A tryptophan on a β-strand is the landmark of this site on a lipoprotein from Pseudoalteromonas. Around it, the strands present a mix of aliphatic and charged side chains, with a loop at one edge. The binder is a nanobody.

Target: MKKCLFFSLFPFFIFGCATPYKPNGMGGGYDDWKLGEGLYRVAFHGNGHSTKQQVNDYWHRRSSELCNGDYEVLEVHKTVSVMGISGELSSSLSVNQEAEIPIQIGKIQCL

Starting nanobody: QVQLQESGGGLVQAGGSLRLSCTASGRLSGSGITGWFRQAPGKEREFVATVDLELPITDYADSVKGRFTISRDNAKNTVYLQMNSLKPEDTAVYYCAARPFPGAGPGGRGQYWGQGTQVTVSS

Here is the predicted structure of the unmutated complex.
């Protein structure tokens, strides 16, 4: 359940779910792995409504949290994943849409 | 739920080579890390090498760069670690680690470890 539903309160119905800041799962989120002392691989996955800027901001937010402060960015890769959104309008007709899901993956060293 | 099975460990003389395999029984995260960690007796488990499941992004511990190569075969749900120019210092239990496919049910985030495979490098 994405946070968009807790904001399903009219009148600010959210047409596009806010990009959730949570561990990765349905609707996106962060992944991180400790690679060594103060060294992390960090990823943030958006959803079909995320912008690259939102994903970048959350990637840096997670990085800062892991380091409890400043860090050096060693690598960053920004890409998209294409998600097909399908619906069936009739027994002989389907609707397919593609959403570009922004993803940011990198490596950081805590300072 | 993902289960990881390592293979390819064993005893080898210094300078030799081994190839470790890690096969997953379930769908792995398309955006996650999969790779290898190792633990020598009396030491903490340490990162060895990782590969992204979609992108050509790899990372190596400094101690293995140039000697170890990680690769993946997505059709076989398998990650390989080719270990060349092995040294006694590489002796450890090697563990495969992976994350589940994103979107797996509530609380479906976890990091899975295999049972480990022993690599012993004699001088």
């Amino acid at each position: 359940m994405k946070k968009c539903l807790f904001f399903s309160l009219f009148p600010f119905f959210i047409f596009g779910c806010a990009t959730p800041y949570k561990p990765n799962g349905m609707g996106g989120g962060y992944d991180d792995w400790k690679l060594g002392e103060g060294l992390y691989r960090v990823a943030f996955h958006g959803n079909g409504h995320s912008t690259k800027q939102q994903v970048n901001d959350y990637w840096h937010r997670r990085s800062s949290e892991l380091c409890n402060g400043d860090y050096e960015v060693l690598e960053v890769h920004k890409t998209v994943s294409v998600m097909g959104i399908s619906g069936e309008l009739s027994s002989s007709l389907s609707v397919n849409q593609e959403a570009e899901i922004p993803i940011q993956i990198g490596k950081i060293q805590c300072l | 739920q993902v289960q990881l099975q390592e293979s390819g460990g064993g005893l080898v003389q210094a300078g030799g080579s081994l190839r470790l395999s890690c096969t997953a029984s379930g769908r792995l995260s398309g955006s996650g890390i999969t790779g290898w960690f190792r633990q020598a007796p009396g030491k903490e488990r340490e990162f060895v090498a990782t590969v992204d499941l979609e992108l050509p992004i790899t990372d190596y511990a400094d101690s293995v760069k140039g000697r170890f190569t990680i690769s993946r075969d997505n059709a076989k749900n398998t990650v390989y670690l080719q270990m060349n120019s092995l040294k006694p210092e590489d002796t450890a239990v090697y563990y495969c680690a992976a994350r589940p496919f994103p979107g797996a049910g509530p609380g479906g985030r976890g990091q899975y470890w295999g049972q480990g495979t022993q690599v012993t490098v004699s001088s």

Every structure here is computed, and every change in binding is a prediction rather than a measurement. Residues are numbered sequentially along each chain, not by an antibody scheme.

At the start, that tryptophan, target W33, meets binder I33 from CDR1 and R99 and Q111 from CDR3. The nanobody's framework F47 rests on target L35. In CDR2, L55 lies against target T79, I57 covers target H77 and I105, and D59 forms salt bridges with target R41 and K107. Each design makes one or two swaps in the incumbent, the best design so far, and is judged against it.

## Design 1: G32N and Q111Y

Binder G32 in CDR1 has no stable contact, while Q111 in CDR3 leans on target W33. The double swap is a poorer predicted binder, so the starting sequence stays. The variant cannot be placed on the target with confidence, which leaves no new contacts to read and no way to divide the blame.

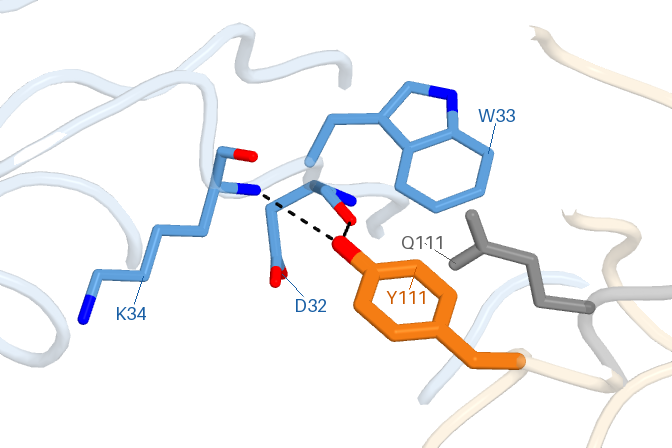
Q111Y beside target D32, W33 and K34, with the old side chain gray, the new one orange and target residues blue. Dashes in these pictures mark polar contacts in a single prediction; the description keeps to bonds found in a majority of the models.

## Design 2: S31I and G103S

S31 in CDR1 grazes target N24 and H45, and G103 in CDR3 just reaches target G25. The pair is level with the incumbent by the score and is not kept. Binder S103 hydrogen-bonds to target D31, I31 finds no lasting partner, and framework F47 adds a backbone hydrogen bond with target L35. Extra hydrogen bonds need not pay, perhaps because the groups involved must first give up water.

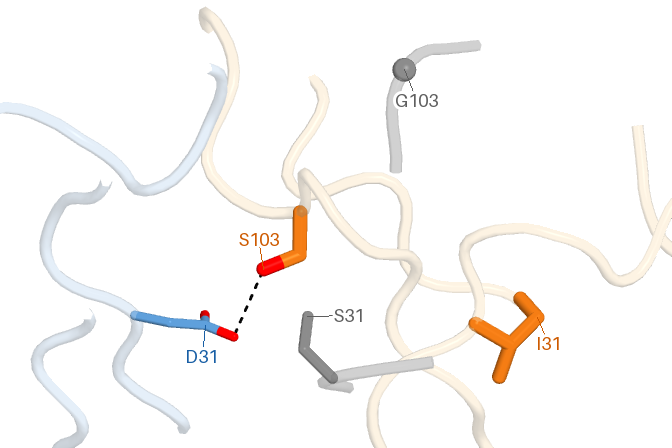
G103S and S31I with target D31, the old binder superposed on the new pose.

## Design 3: T34M

T34 in CDR1 makes no persistent contact with the target. Methionine here is predicted to strengthen binding, and this design becomes the incumbent. M34 does not engage the target either, and binder I57 even loses its packing against target I105, so the contacts do not explain the gain. Better support of CDR1 from within the nanobody is one possibility.

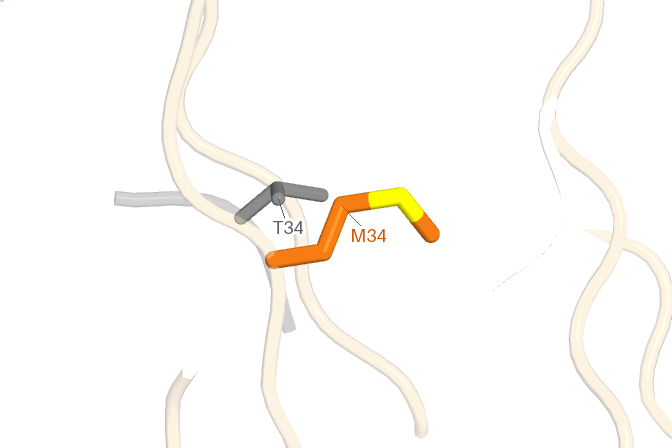
T34M, with no target residue near enough to draw.

## Design 4: A97L and F101A

Both swaps lie in CDR3, where A97 sits against target W33 and F101 against target D31 and H45. The calculation disfavors the pair, and it is dropped. Neither new residue holds a contact, and the pose shifts: target W33 loses the packing of binder F37 and its hydrogen bond with Q111, and binder I33 leaves target R41. Leucine may crowd the tryptophan, or the missing phenyl ring may matter; the two cannot be separated here.

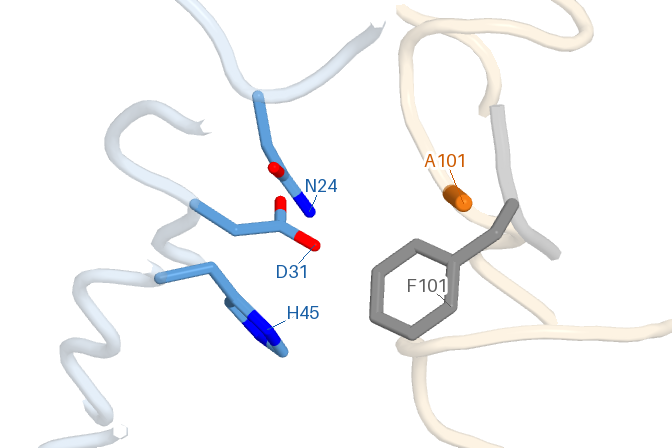
F101A with target N24, D31 and H45.

## Design 5: P102G

P102 in CDR3 has no steady partner on the target. The glycine variant is inferior by the score and is set aside. G102 brushes target N24, G25 and D31, while binder I57, D59 and R99 pick up contacts with target I105, R41 and D32, respectively. Those gains do not account for a loss. Trading the most constrained residue for the most flexible may make the loop costlier to order, at least in this background.

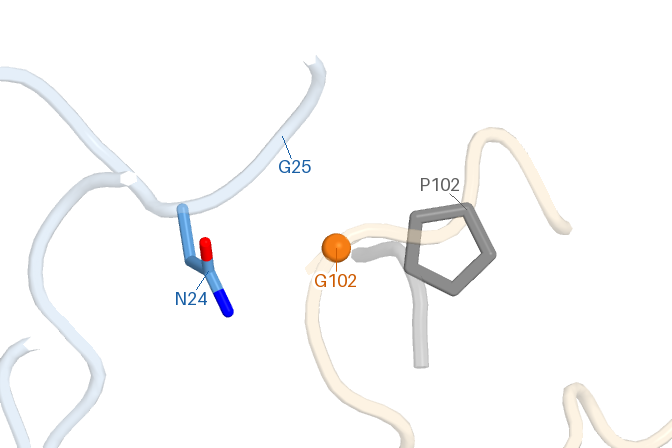
P102G near target N24 and G25.

## Design 6: R99H

R99 in CDR3 packs against target W33 and hydrogen-bonds to the backbone of target D32. Predicted binding is essentially unchanged with histidine, so arginine stays. H99 makes both of the same contacts, and binder L55 gains one with target I103. The job here seems to be offering a flat polar group, which either residue can do.

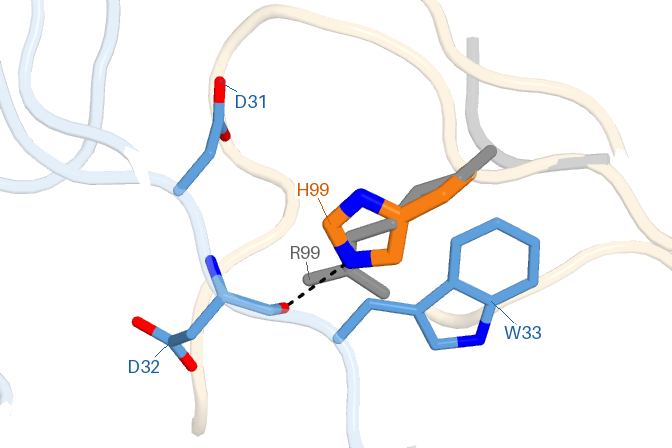
R99H alongside target D31, D32 and W33.

## Design 7: I57R

I57 in CDR2 rests on target H77. With arginine the nanobody is a far poorer predicted binder, and the swap is discarded. No reliable pose emerges, so the reason is conjecture: a long cation probably fits badly where a compact hydrophobic group lay on the strands, especially with target R41 nearby. The neighboring acid, target E75, evidently does not rescue it.

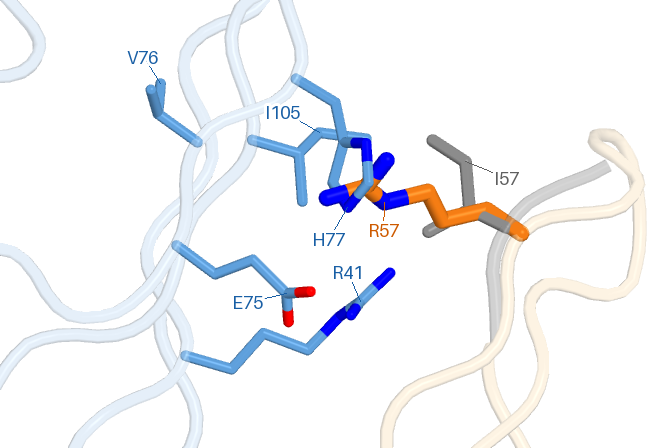
I57R overlaid on the earlier pose, with target R41, E75, V76, H77 and I105.

## Design 8: A97N

The methyl group of binder A97, at the base of CDR3, touches target W33. Asparagine is predicted to weaken binding, and alanine remains. N97 still reaches the tryptophan, but the pose moves and binder Q111 loses its hydrogen bond to that residue, while binder D59 gains a salt bridge with target R41. Both designs that enlarge position 97 shift the pose and break the same hydrogen bond, which suggests there is little spare room.

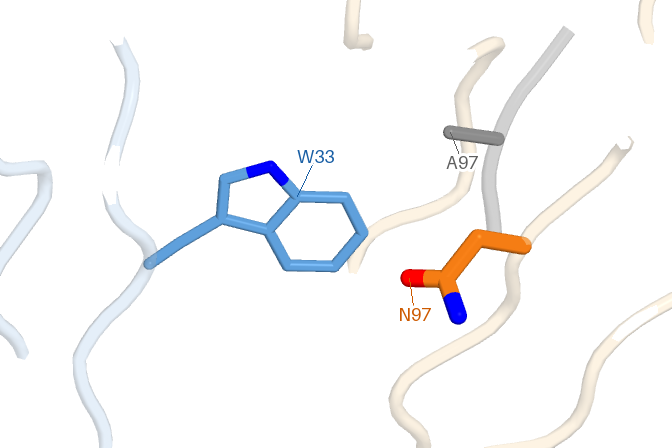
A97N against target W33.

## Design 9: G105L

G105 in CDR3 makes no regular contact with the target. The calculation is indifferent to leucine, and the incumbent stands. L105 also stays clear of the target, although binder L55 and I57 gain packing on target I103 and I105. A hydrophobic side chain presumably earns little when it has nothing to bury itself against.

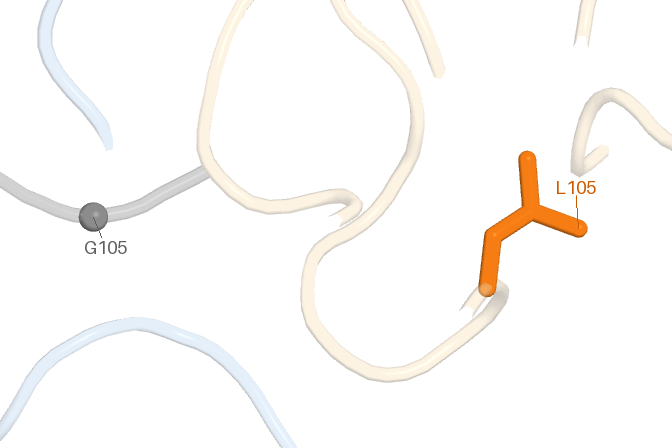
G105L, with the old binder fitted onto the new pose and no target residue within drawing range.

## Design 10: I33V and P102G

Binder I33 in CDR1 lies against target W33 and R41, while P102 in CDR3 has no stable contact. Together the swaps are superior by the score, and both join M34 in the incumbent.

V33 keeps both contacts with one carbon fewer, and G102 lightly touches target N24 and D31. Binder L55, I57 and R99 add packing on target I103, I105 and D32, respectively. Since P102G alone is disfavored on the same incumbent, valine makes the difference, perhaps by letting the surfaces settle together. Whether it needs the glycine to do so is untested.

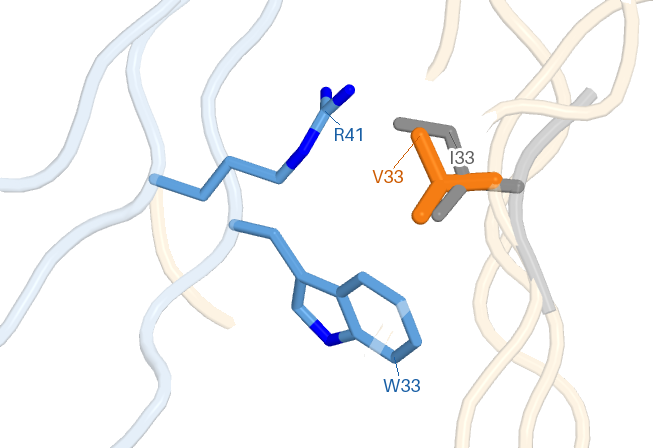
I33V with target W33 and R41.

## Design 11: R99H

In the new incumbent, binder R99 packs on target D32 as well as W33, and still bonds to the D32 backbone. Histidine again ties by the score and is not adopted. It preserves the hydrogen bond and the tryptophan contact but gives up the packing on D32, which therefore seems to be worth little.

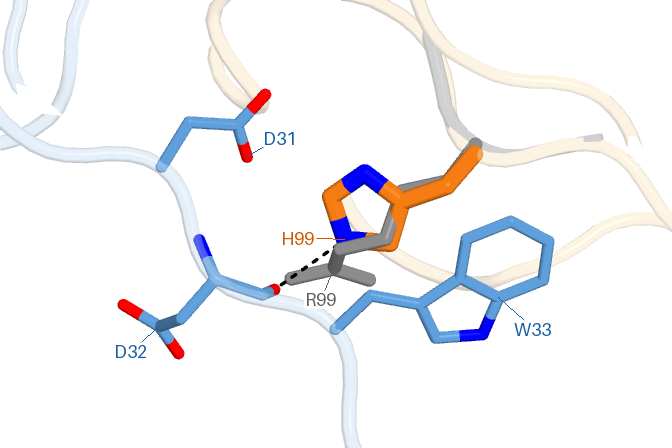
R99H shown with target D31, D32 and W33.

## Design 12: D52F

D52 in CDR2 forms a salt bridge with target R41. Phenylalanine is strongly disfavored by the calculation, so aspartate stays. The ring finds target W33 and I105, but the pose shifts, and binder V33, F37 and L55 come away from target R41, L35 and I103, respectively. Binder D59 now pairs with R41 and touches L35, without making up the loss. The original charge pair probably helps set the register of the whole interface.

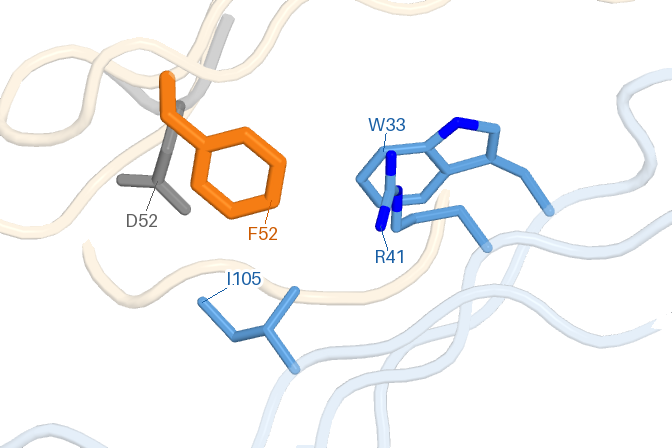
D52F among target W33, R41 and I105.

## Design 13: G107I

G107 is another CDR3 glycine without a lasting target contact. Isoleucine leaves predicted binding about where it was and is not carried forward. The new side chain finds no partner either, so this part of the loop appears to tolerate bulk without profiting from it.

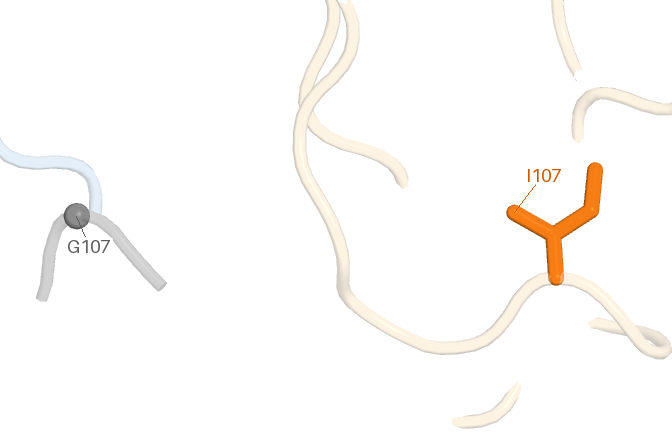
G107I, with the old binder superposed on the new pose and no target residue close enough to show.

## Design 14: T50V and T58M

In CDR2, T50 touches target W33, while T58 has no steady contact. The pair is predicted to weaken binding greatly and is rejected. V50 still meets the tryptophan and M58 stays off the target, but binder D59 and R99 lose their packing on target K107 and D32. These modest changes hardly explain so large a drop. Each swap removes a hydroxyl that might organize CDR2, and either could be responsible.

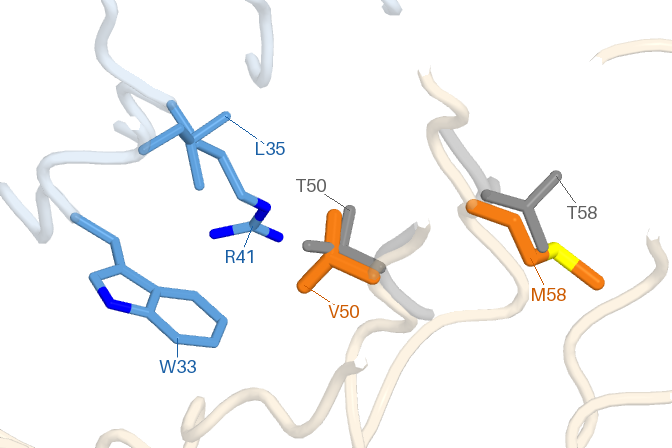
T50V and T58M with target W33, L35 and R41.

## Design 15: F101R and A104S

F101 in CDR3 lies on target D31 and H45, and nearby binder A104 has no regular partner. This design is a better predicted binder and takes over as the incumbent with both swaps.

R101 packs against target N24. S104 rests on target Y30 and hydrogen-bonds to both the backbone and the side chain of target D32, while binder R99 gives up its packing there. A small hydroxyl suits that polar strand, and arginine may complement its acidic character, but neither swap is tested alone.

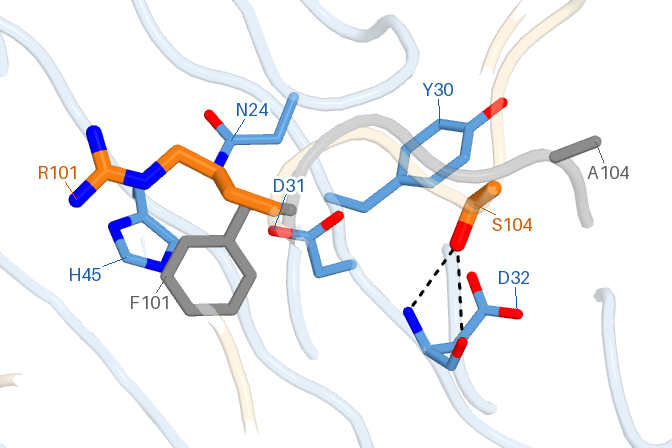
F101R and A104S with target N24, Y30, D31, D32 and H45.

## Design 16: V33L

Binder V33 contacts target W33 and R41. Leucine is far inferior by the score, and valine is retained. L33 touches the same two residues, so the contacts alone give no reason. Shape is the likely issue: valine and isoleucine both branch at the β-carbon, whereas leucine carries its fork farther out, where it may fit poorly.

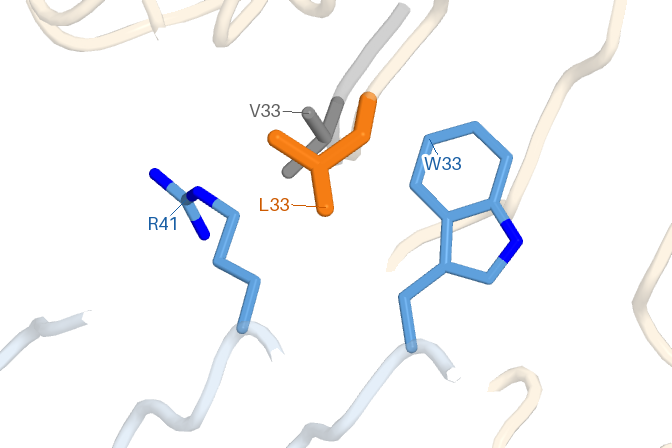
V33L next to target W33 and R41.

## Design 17: G32Y

G32 in CDR1 still has no persistent contact. Tyrosine is neither favored nor disfavored by the calculation, and the incumbent holds. Y32 gains no stable partner, and the nanobody adopts a different pose, so the tie is weak evidence that the original arrangement has room for a ring.

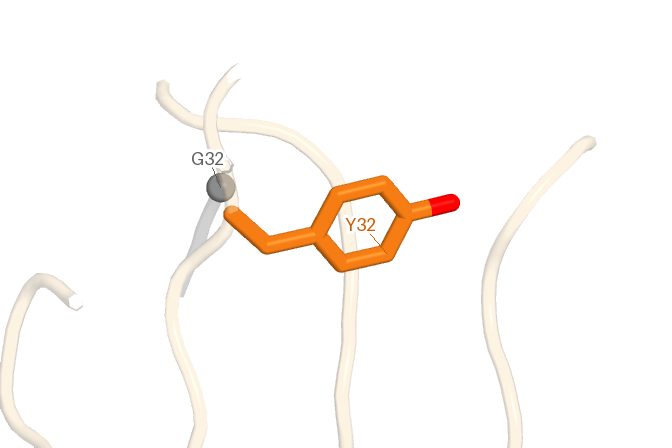
G32Y, with the old binder overlaid on the new pose and no target residue near enough to draw.

## What the target wants

The best design overall is design 15, which carries I33V, T34M, F101R, P102G and A104S. It is a far better predicted binder than the starting nanobody, and its interface is modelled with confidence.

Final nanobody: QVQLQESGGGLVQAGGSLRLSCTASGRLSGSGVMGWFRQAPGKEREFVATVDLELPITDYADSVKGRFTISRDNAKNTVYLQMNSLKPEDTAVYYCAARPRGGSGPGGRGQYWGQGTQVTVSS

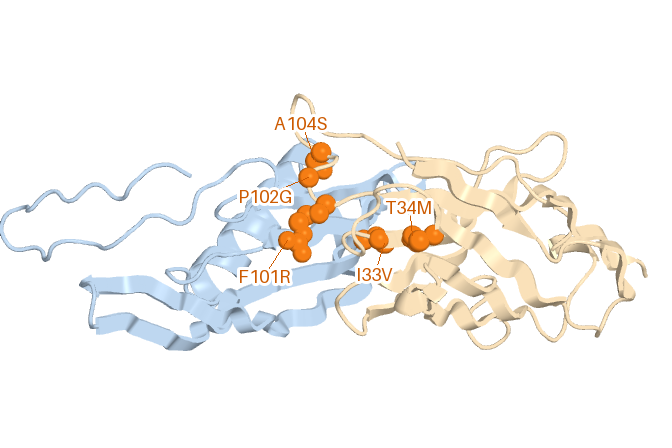
The whole final complex, with the target pale blue, the binder pale orange and side chains that differ from the start as orange spheres.

The predictions favor a close-fitting cradle for target W33, built from binder V33, F37, T50, A97, R99 and Q111. Position 33 does best with a small β-branched residue, and 97 with alanine. Position 99 accepts arginine or histidine, both able to pack on the ring while bonding to the target backbone. T50 and Q111 are prudent to keep, though each is changed only as part of a pair.

Around this center, the calculation favors an acid at binder 52 facing target R41 and a hydrophobic residue at 57 over target H77 and I105. Binder L55 extends that packing across target T79 and I103, framework F37 and F47 cover target L35, and binder D59 pairs with target K107. Toward target N24 and Y30 through D32, the predictions prefer a polar CDR3, with R101 and S104 taken together and the G102 backbone bonding to target D31. That glycine is favored only in company with V33, while binder M34 helps without any steady contact.

The swaps to avoid, by these predictions, are leucine at binder 33, larger residues at 97, an aromatic in place of D52 and arginine at 57. Added bulk at 105 or 107 brings no computed gain.